An arginine stands out on the target's binding surface, a long, positively charged side chain with an aspartate next to it and a run of valines and alanines along the same helical stretch. Loops carrying valine, leucine and proline add to the site. The target is a bacterial tetrapyrrole biosynthesis glutamyl-tRNA reductase dimerisation domain-containing protein, or possibly one domain of it, and its partner is a minibinder of 94 residues. However plausible they look, all structures and binding effects here are predicted, not measured.

Target sequence: MGREQLERELERLANQLETMPASRIDEDVIDRVHETAEQIVALTHGTDRPDTTVLPRVEASALAAQLTVVVRDYRETTTSATDDAAVAQFLTDLRRSLP

Starting design: SEEVKRELEGLKNLERMLEKLEKALEEKDVKQVDWFFEIYREFAKKGGEKMREMPYKKLDPDAMSAEEFIKEVKELYEKYKKLLEEELKEVKAQ

Predicted starting complex, target first:
């Protein structure tokens, strides 16, 4: 997967999160999004001090914003094709897990 | 109306996120401040007209000390807080 596919998966997932009824965004969804965002942050910064980059947990309305920010941080920091495929897969798996 | 209720809920969510940024600023946790501020600014793009027009100032951590970074974020935080309070007042008056 290339960087273009990563960006398409992010756009699809962000739109889904932004259009989901609030009643469908429960604590499990918030946890899954937070965990995915932490995986991306760990990929970006992870090997030296992963615990010093602990990502705050956000409320349902900011989930798309959280993902957008961590992917932007990844893109600005990393140019690895292998990591691009991993991030795209994280986003795809998250999207498929949503109710 | 449903539209006013949705707008009010969105603004209250922004207010809660701003409170979390304030706590991170008080603790001088540079990493938490950086994350909360970036997430807040990304989310605020969906706010009302005043929040969307708030000037974006990109902070360069390589060009400043931790003390200066915290000071700059506090200045922007106060501007965002003022605009959020004004927009909340306007929506509640509807």
């Amino acid at each position: 997967m290339g960087r273009e596919q990563l960006e398409r998966e992010l756009e699809r997932l962000a739109n889904q999160l932004e259009t989901m009824p609030a009643s469908r965004i429960d604590e499990d969804v918030i946890d899954r999004v937070h965990e995915t965002a932490e995986q991306i942050v760990a990929l970006t910064h992870g090997t030296d001090r992963p615990d010093t980059t602990v990502l705050p947990r956000v409320e349902a309305s900011a989930l798309a914003a959280q993902l957008t920010v961590v992917v932007r941080d990844y893109r600005e920091t990393t140019t690895s094709a292998t990591d691009d495929a991993a991030v795209a897969q994280f986003l795809t798996d998250l999207r498929r897990s949503l109710p | 109306s449903e539209e006013v209720k949705r707008e009010l809920e969105g603004l209250k969510n922004l207010e809660r996120m701003l409170e979390k940024l304030e706590k991170a600023l008080e603790e001088k946790d540079v990493k938490q401040v950086d994350w909360f501020f970036e997430i807040y600014r990304e989310f605020a793009k969906k706010g009302g007209e005043k929040m969307r027009e708030m000037p974006y100032k990109k902070l360069d951590p390589d060009a400043m000390s931790a003390e200066e970074f915290i000071k700059e974020v506090k200045e922007l935080y106060e501007k965002y807080k003022k605009l959020l309070e004004e927009e909340l007042k306007e929506v509640k008056a509807q």

At the start, the binder's second helix makes most of the contacts. Its Trp35 and Ile39 lie against largely nonpolar surface, while its Glu42 and Lys46 form salt bridges with target Arg72 and Glu18, respectively. The first helix meets the target between Arg57 and Ala62. Each candidate is made from, and compared with, the working design, meaning the best sequence so far.

The first candidate combines R16E with F43Y, and computed binding goes down. In the working design, binder Arg16 forms a salt bridge with target Glu59, and binder Phe43 rests against target Ser61 and Ala62. A glutamate could repel Glu59, and a tyrosine hydroxyl could be awkward to bury, but the candidate has no reliable placement on the target and the two effects cannot be separated.

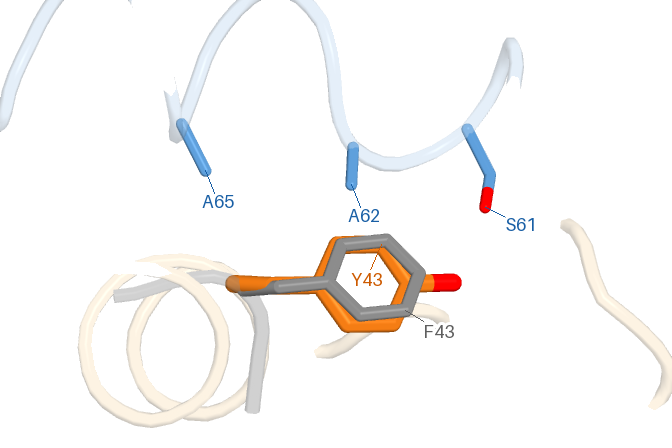
F43Y is shown near target Ser61, Ala62 and Ala65, with the old side chain gray, the new one orange and target residues blue. Dashes in these pictures mark polar contacts in a single prediction; some don't hold up in repeat predictions, and the text doesn't count them.

With N13T and E42F, the modelled interface deteriorates sharply. Binder Asn13 hydrogen-bonds to target Ser61, while binder Glu42 lies along target Ala65, Thr68 and Val69 and pairs with Arg72. Phenylalanine cannot keep that charge pair, and threonine may miss the hydrogen bond, so either mutation could be responsible.

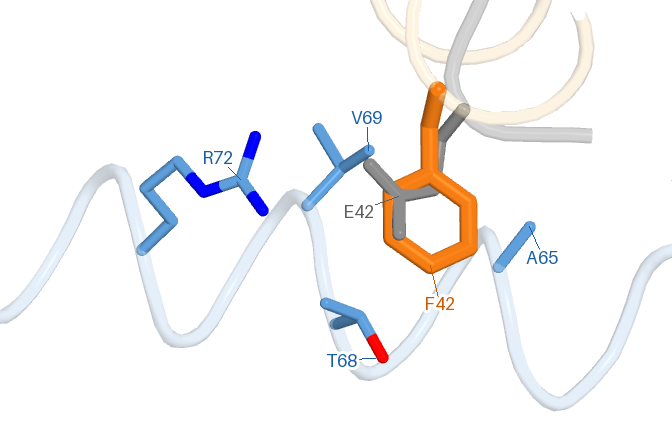
E42F is shown with target Ala65, Thr68, Val69 and Arg72.

F36Y leaves computed binding about the same. Either ring sits against target Pro56, which suggests that the hydroxyl is simply tolerated. Elsewhere, binder Trp35 and Ile39 lose touch with target Asp73 and Val58, respectively, and binder Lys31 comes near the like charge of target Arg49. The working design stays as it is.

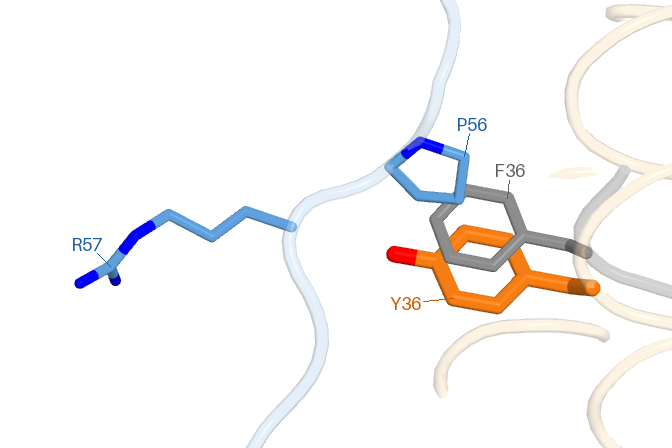
F36Y appears beside target Pro56 and Arg57.

Next comes Q32P, and computed binding goes down steeply. Binder Gln32 hydrogen-bonds to the backbone of target Val54. Proline cannot make that bond, and it also lacks the backbone NH that helices use, so a lost contact and a disturbed second helix are both possible causes.

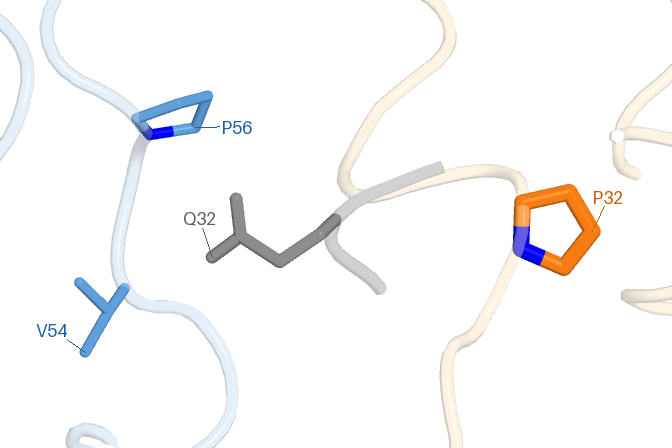
Q32P is laid onto the working design's pose, beside target Val54 and Pro56.

The single mutation E42I makes the modelled interface deteriorate badly. Isoleucine might seem suited to target Ala65 and Val69, but it offers no charge to Arg72, and its branching near the backbone is less favorable in a helix. No dependable binding arrangement emerges, which suggests that nonpolar bulk cannot stand in for this glutamate.

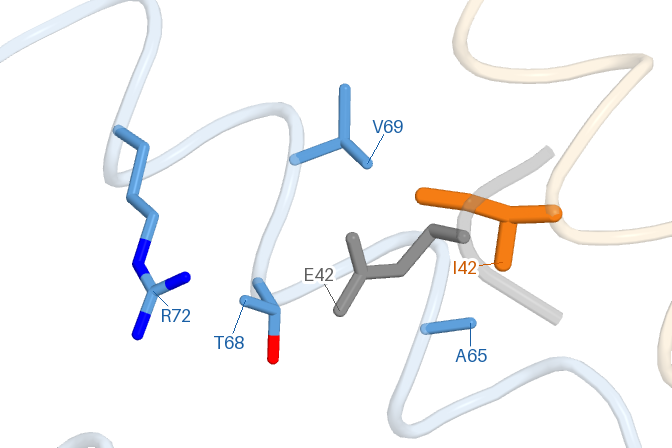
E42I is drawn among target Ala65, Thr68, Val69 and Arg72.

When E38K and E42A are made together, computed binding goes down. Binder Glu38 and Glu42 both touch target Val69 in the working design. Alanine removes the salt bridge to target Arg72, and lysine adds positive charge nearby. The new contacts are uncertain, and the pair says little about either mutation alone.

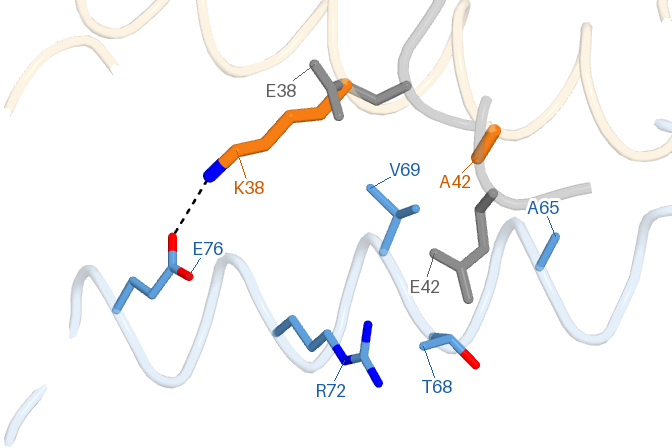
E42A and E38K are shown with target Ala65, Thr68, Val69, Arg72 and Glu76.

A candidate carrying W35Y and E42L sends computed binding far down. Binder Trp35 nestles among target Val41, Leu55, Pro56, Val69, Val70 and Asp73. Tyrosine is aromatic too, but its smaller ring may fill this space less well, while leucine gives up the pairing with target Arg72. Both could contribute.

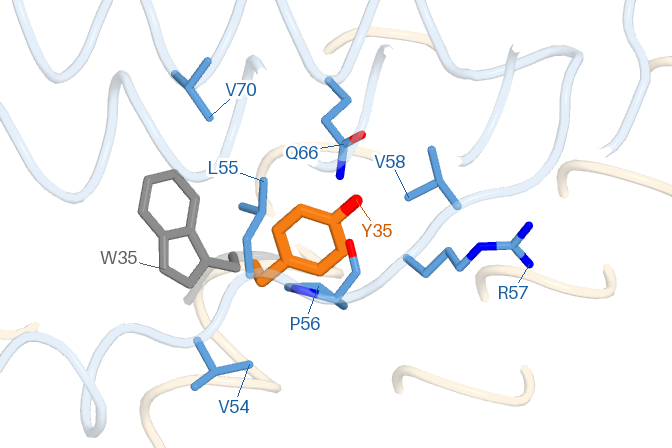
W35Y is overlaid on the working design's pose, with target Val54, Leu55, Pro56, Arg57, Val58, Gln66 and Val70.

Pairing W35A with E42L also makes the modelled interface deteriorate severely. Only a methyl group remains where the binder's indole ring spans the target's loop and helix, and the salt bridge at binder position 42 is again impossible. This candidate cannot tell us how the cost divides.

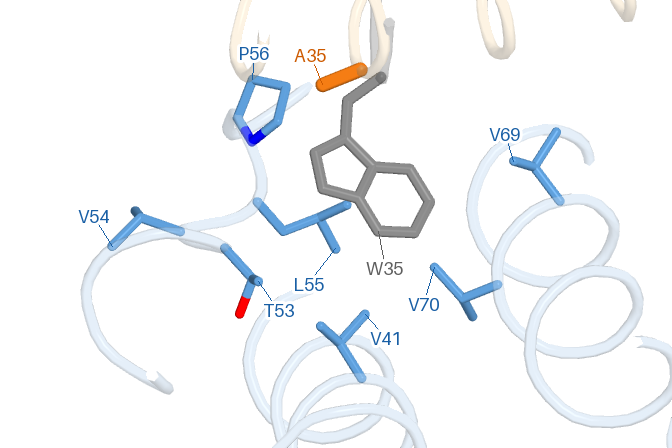
W35A is placed on the working design's pose, with target Val41, Thr53, Val54, Leu55, Pro56, Val69 and Val70.

After Q32S, computed binding is essentially unchanged, and the mutation is not kept. The hydrogen bond to the backbone of target Val54 disappears, and the short serine finds no lasting partner. That bond therefore seems dispensable, and the earlier loss with proline more likely reflects its effect on the binder's backbone.

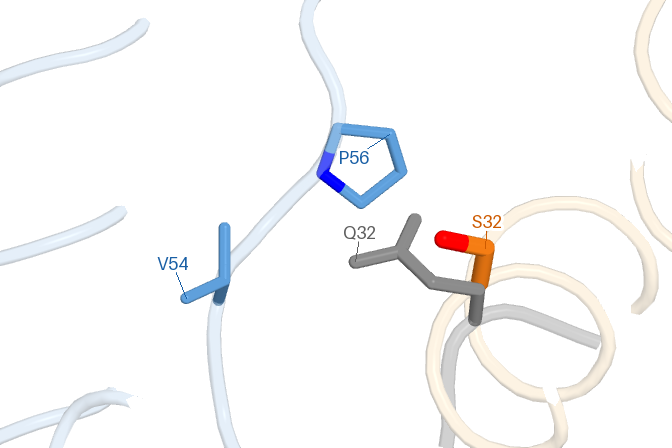
Q32S appears with target Val54 and Pro56.

With E42D, the modelled interface deteriorates. Aspartate keeps the negative charge but is one methylene shorter, and the candidate has no well-defined position on the target. The loss is smaller than with isoleucine. A reasonable inference is that charge helps, but glutamate's length is also needed to lie along target Val69 and reach Arg72.

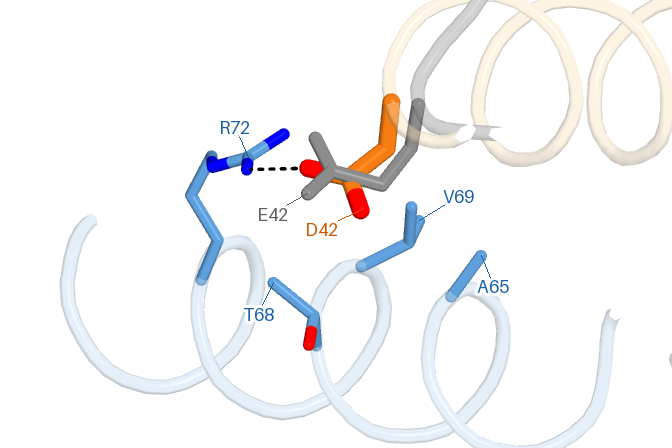
E42D is shown alongside target Ala65, Thr68, Val69 and Arg72.

W35N takes computed binding a long way down. Asparagine is small and polar, whereas the target residues around the tryptophan, including Val41, Leu55 and Val70, are mostly hydrocarbon. The amide probably leaves space unfilled and gains little in return for shedding water.

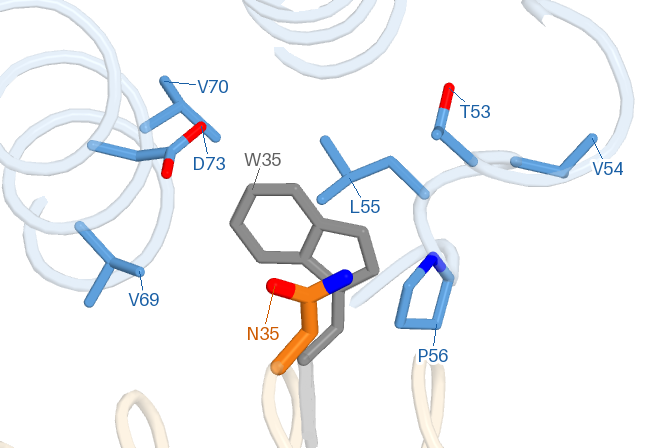
W35N is superposed on the working design's pose, with target Thr53, Val54, Leu55, Pro56, Val69, Val70 and Asp73.

E42L by itself causes the modelled interface to deteriorate greatly. Leucine is comfortable in helices, so poor helix formation is an unlikely common explanation for the losses at this position. A missing partner for target Arg72 fits better. Because leucine alone is so costly, its earlier pairing with W35Y tells us little about the tyrosine.

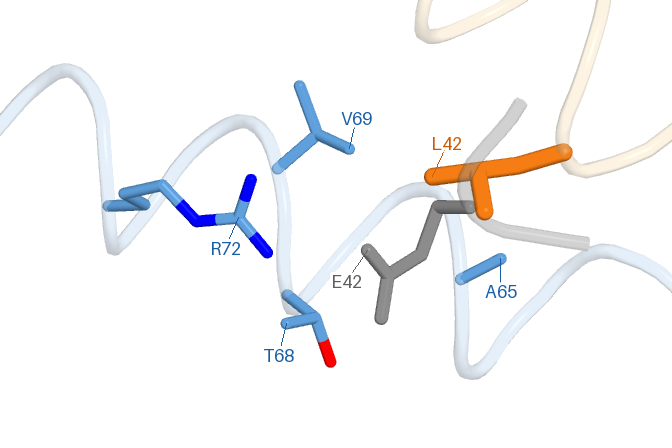
E42L is drawn with target Ala65, Thr68, Val69 and Arg72.

For W35A alone, computed binding goes down heavily. Binder Glu42 is still present, yet the complex cannot be modelled with any certainty. The likely cause is the loss of the broad ring that touches target Leu55 and Pro56 in the loop and Val69 and Val70 in the helix.

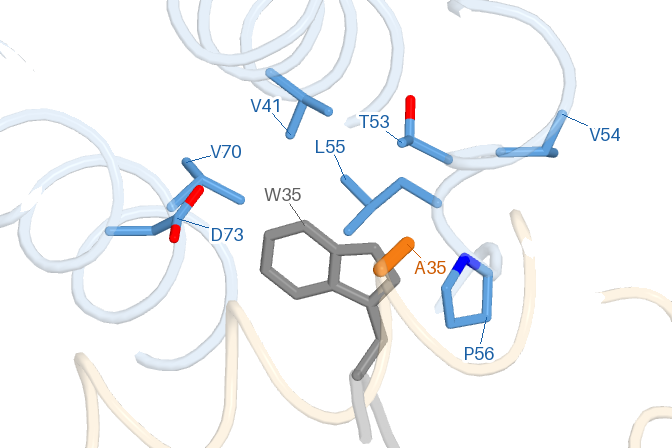
W35A is laid onto the working design's pose, among target Val41, Thr53, Val54, Leu55, Pro56, Val70 and Asp73.

The next candidate carries E38R, and the modelled interface improves. Arginine keeps the glutamate's contact with target Val69 and adds a salt bridge to Asp73, which binder Trp35 no longer touches. Replacing a negative charge with a positive one near this aspartate plausibly explains the gain. The binder now offers an opposite charge to each of the target neighbors Arg72 and Asp73, and E38R enters the working design.

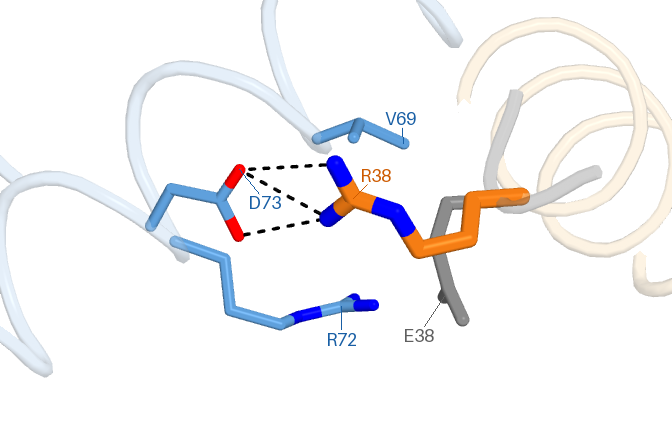
E38R is shown with target Val69, Arg72 and Asp73.

On this new background, W35A again drives computed binding far down. In the working design, the tryptophan still lies against target Val41, Leu55, Pro56, Val69 and Val70. The added salt bridge apparently cannot make up for leaving that surface uncovered.

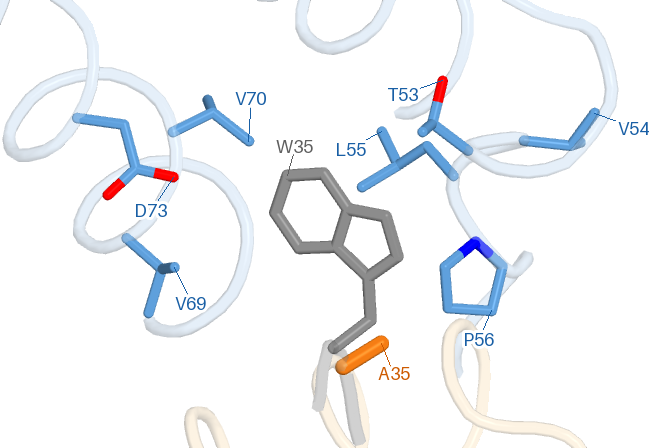
W35A is overlaid on the working design's pose, with target Thr53, Val54, Leu55, Pro56, Val69, Val70 and Asp73.

With W35N on the same background, the modelled interface deteriorates drastically. As with alanine, no trustworthy arrangement replaces the tryptophan's contacts. Since both a small polar and a small nonpolar residue fare poorly, size is probably much of what this hollow requires.

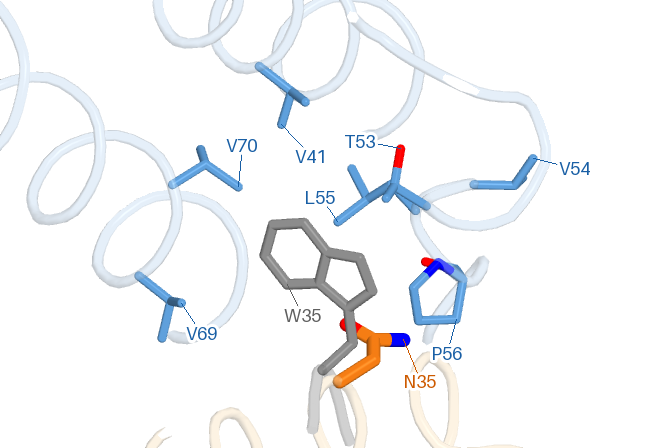
W35N is placed on the working design's pose, with target Val41, Thr53, Val54, Leu55, Pro56, Val69 and Val70.

M17W, in the binder's first helix, brings computed binding down. Methionine touches target Ser61 and Ala62, whereas tryptophan keeps Ala62 and trades Ser61 for Val58. The bulky indole may be hard to accommodate here, though the contacts alone do not explain the loss.

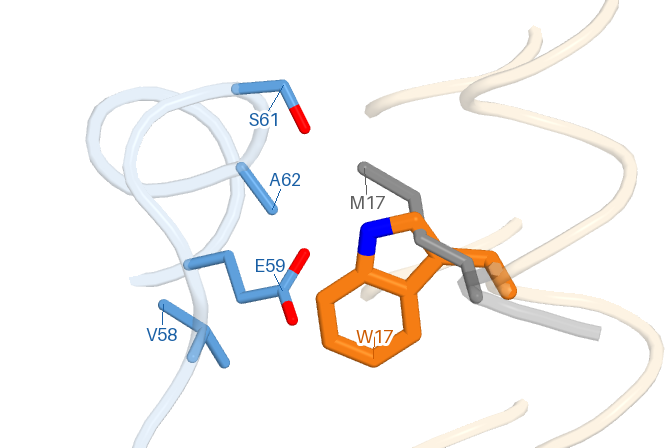
M17W appears near target Val58, Glu59, Ser61 and Ala62.

When R16K is combined with F36Y, computed binding goes up. Binder Arg16 contacts target Glu59 and forms a salt bridge with it, but Lys16 has no persistent target contact. Binder Tyr36 rests on target Pro56 as phenylalanine does. Nothing in these contacts accounts for the gain. F36Y alone is neutral on the starting design and R16K is untested alone, so the credit belongs to the pair, and both are carried forward.

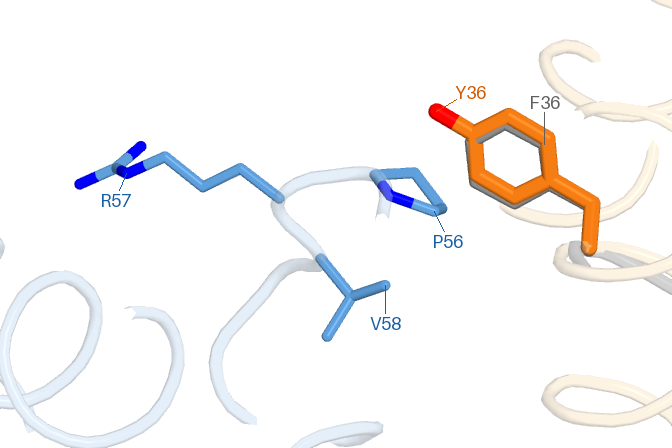
F36Y is drawn beside target Pro56, Arg57 and Val58.

With M17F, the modelled interface improves, and the mutation is kept. Binder Met17 at this stage touches target Glu59, Ser61 and Ala62, while phenylalanine makes no consistent contact with the target. The contacts leave the result unexplained. One possibility is that a phenyl ring settles into the binder's own helical packing in a way the larger tryptophan cannot.

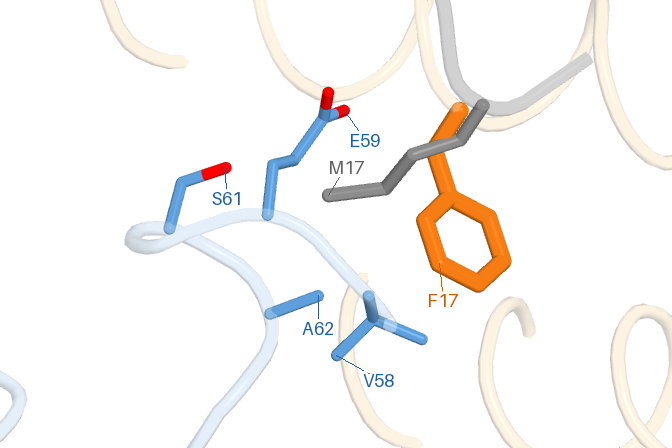
M17F is shown with target Val58, Glu59, Ser61 and Ala62.

The best design overall carries R16K, M17F, F36Y and E38R. Its computed binding is far above that of the start, and its interface is predicted with confidence.

Final design: SEEVKRELEGLKNLEKFLEKLEKALEEKDVKQVDWYFRIYREFAKKGGEKMREMPYKKLDPDAMSAEEFIKEVKELYEKYKKLLEEELKEVKAQ

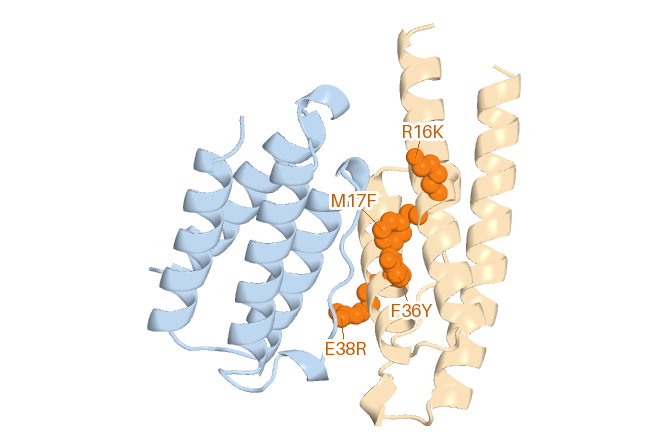
The whole final complex is shown with the target pale blue, the binder pale orange and the side chains that differ from the start as orange spheres.

Against this target, the predictions favor an interface carried by the binder's second helix. They call for tryptophan at position 35, filling the nonpolar space among target Val41, Leu55, Pro56 and Val70. They also favor glutamate at 42 facing target Arg72, and arginine at 38 facing target Asp73, both long enough to lie against Val69 as well. Either phenylalanine or tyrosine at 36 covers target Pro56. Binder Ile39 sits among target Val58, Ala65, Gln66 and Val69, and binder Phe43 and Lys46 meet target Ser61 and Glu18, respectively, though no candidate isolates their contributions.

In the binder's first helix, the predictions favor Phe17, and Lys16 when it comes with Tyr36, even though neither holds a steady contact with the target. What they advise against is tryptophan at 17, proline at 32, a small side chain at 35, and a shorter or nonpolar replacement for the glutamate at 42.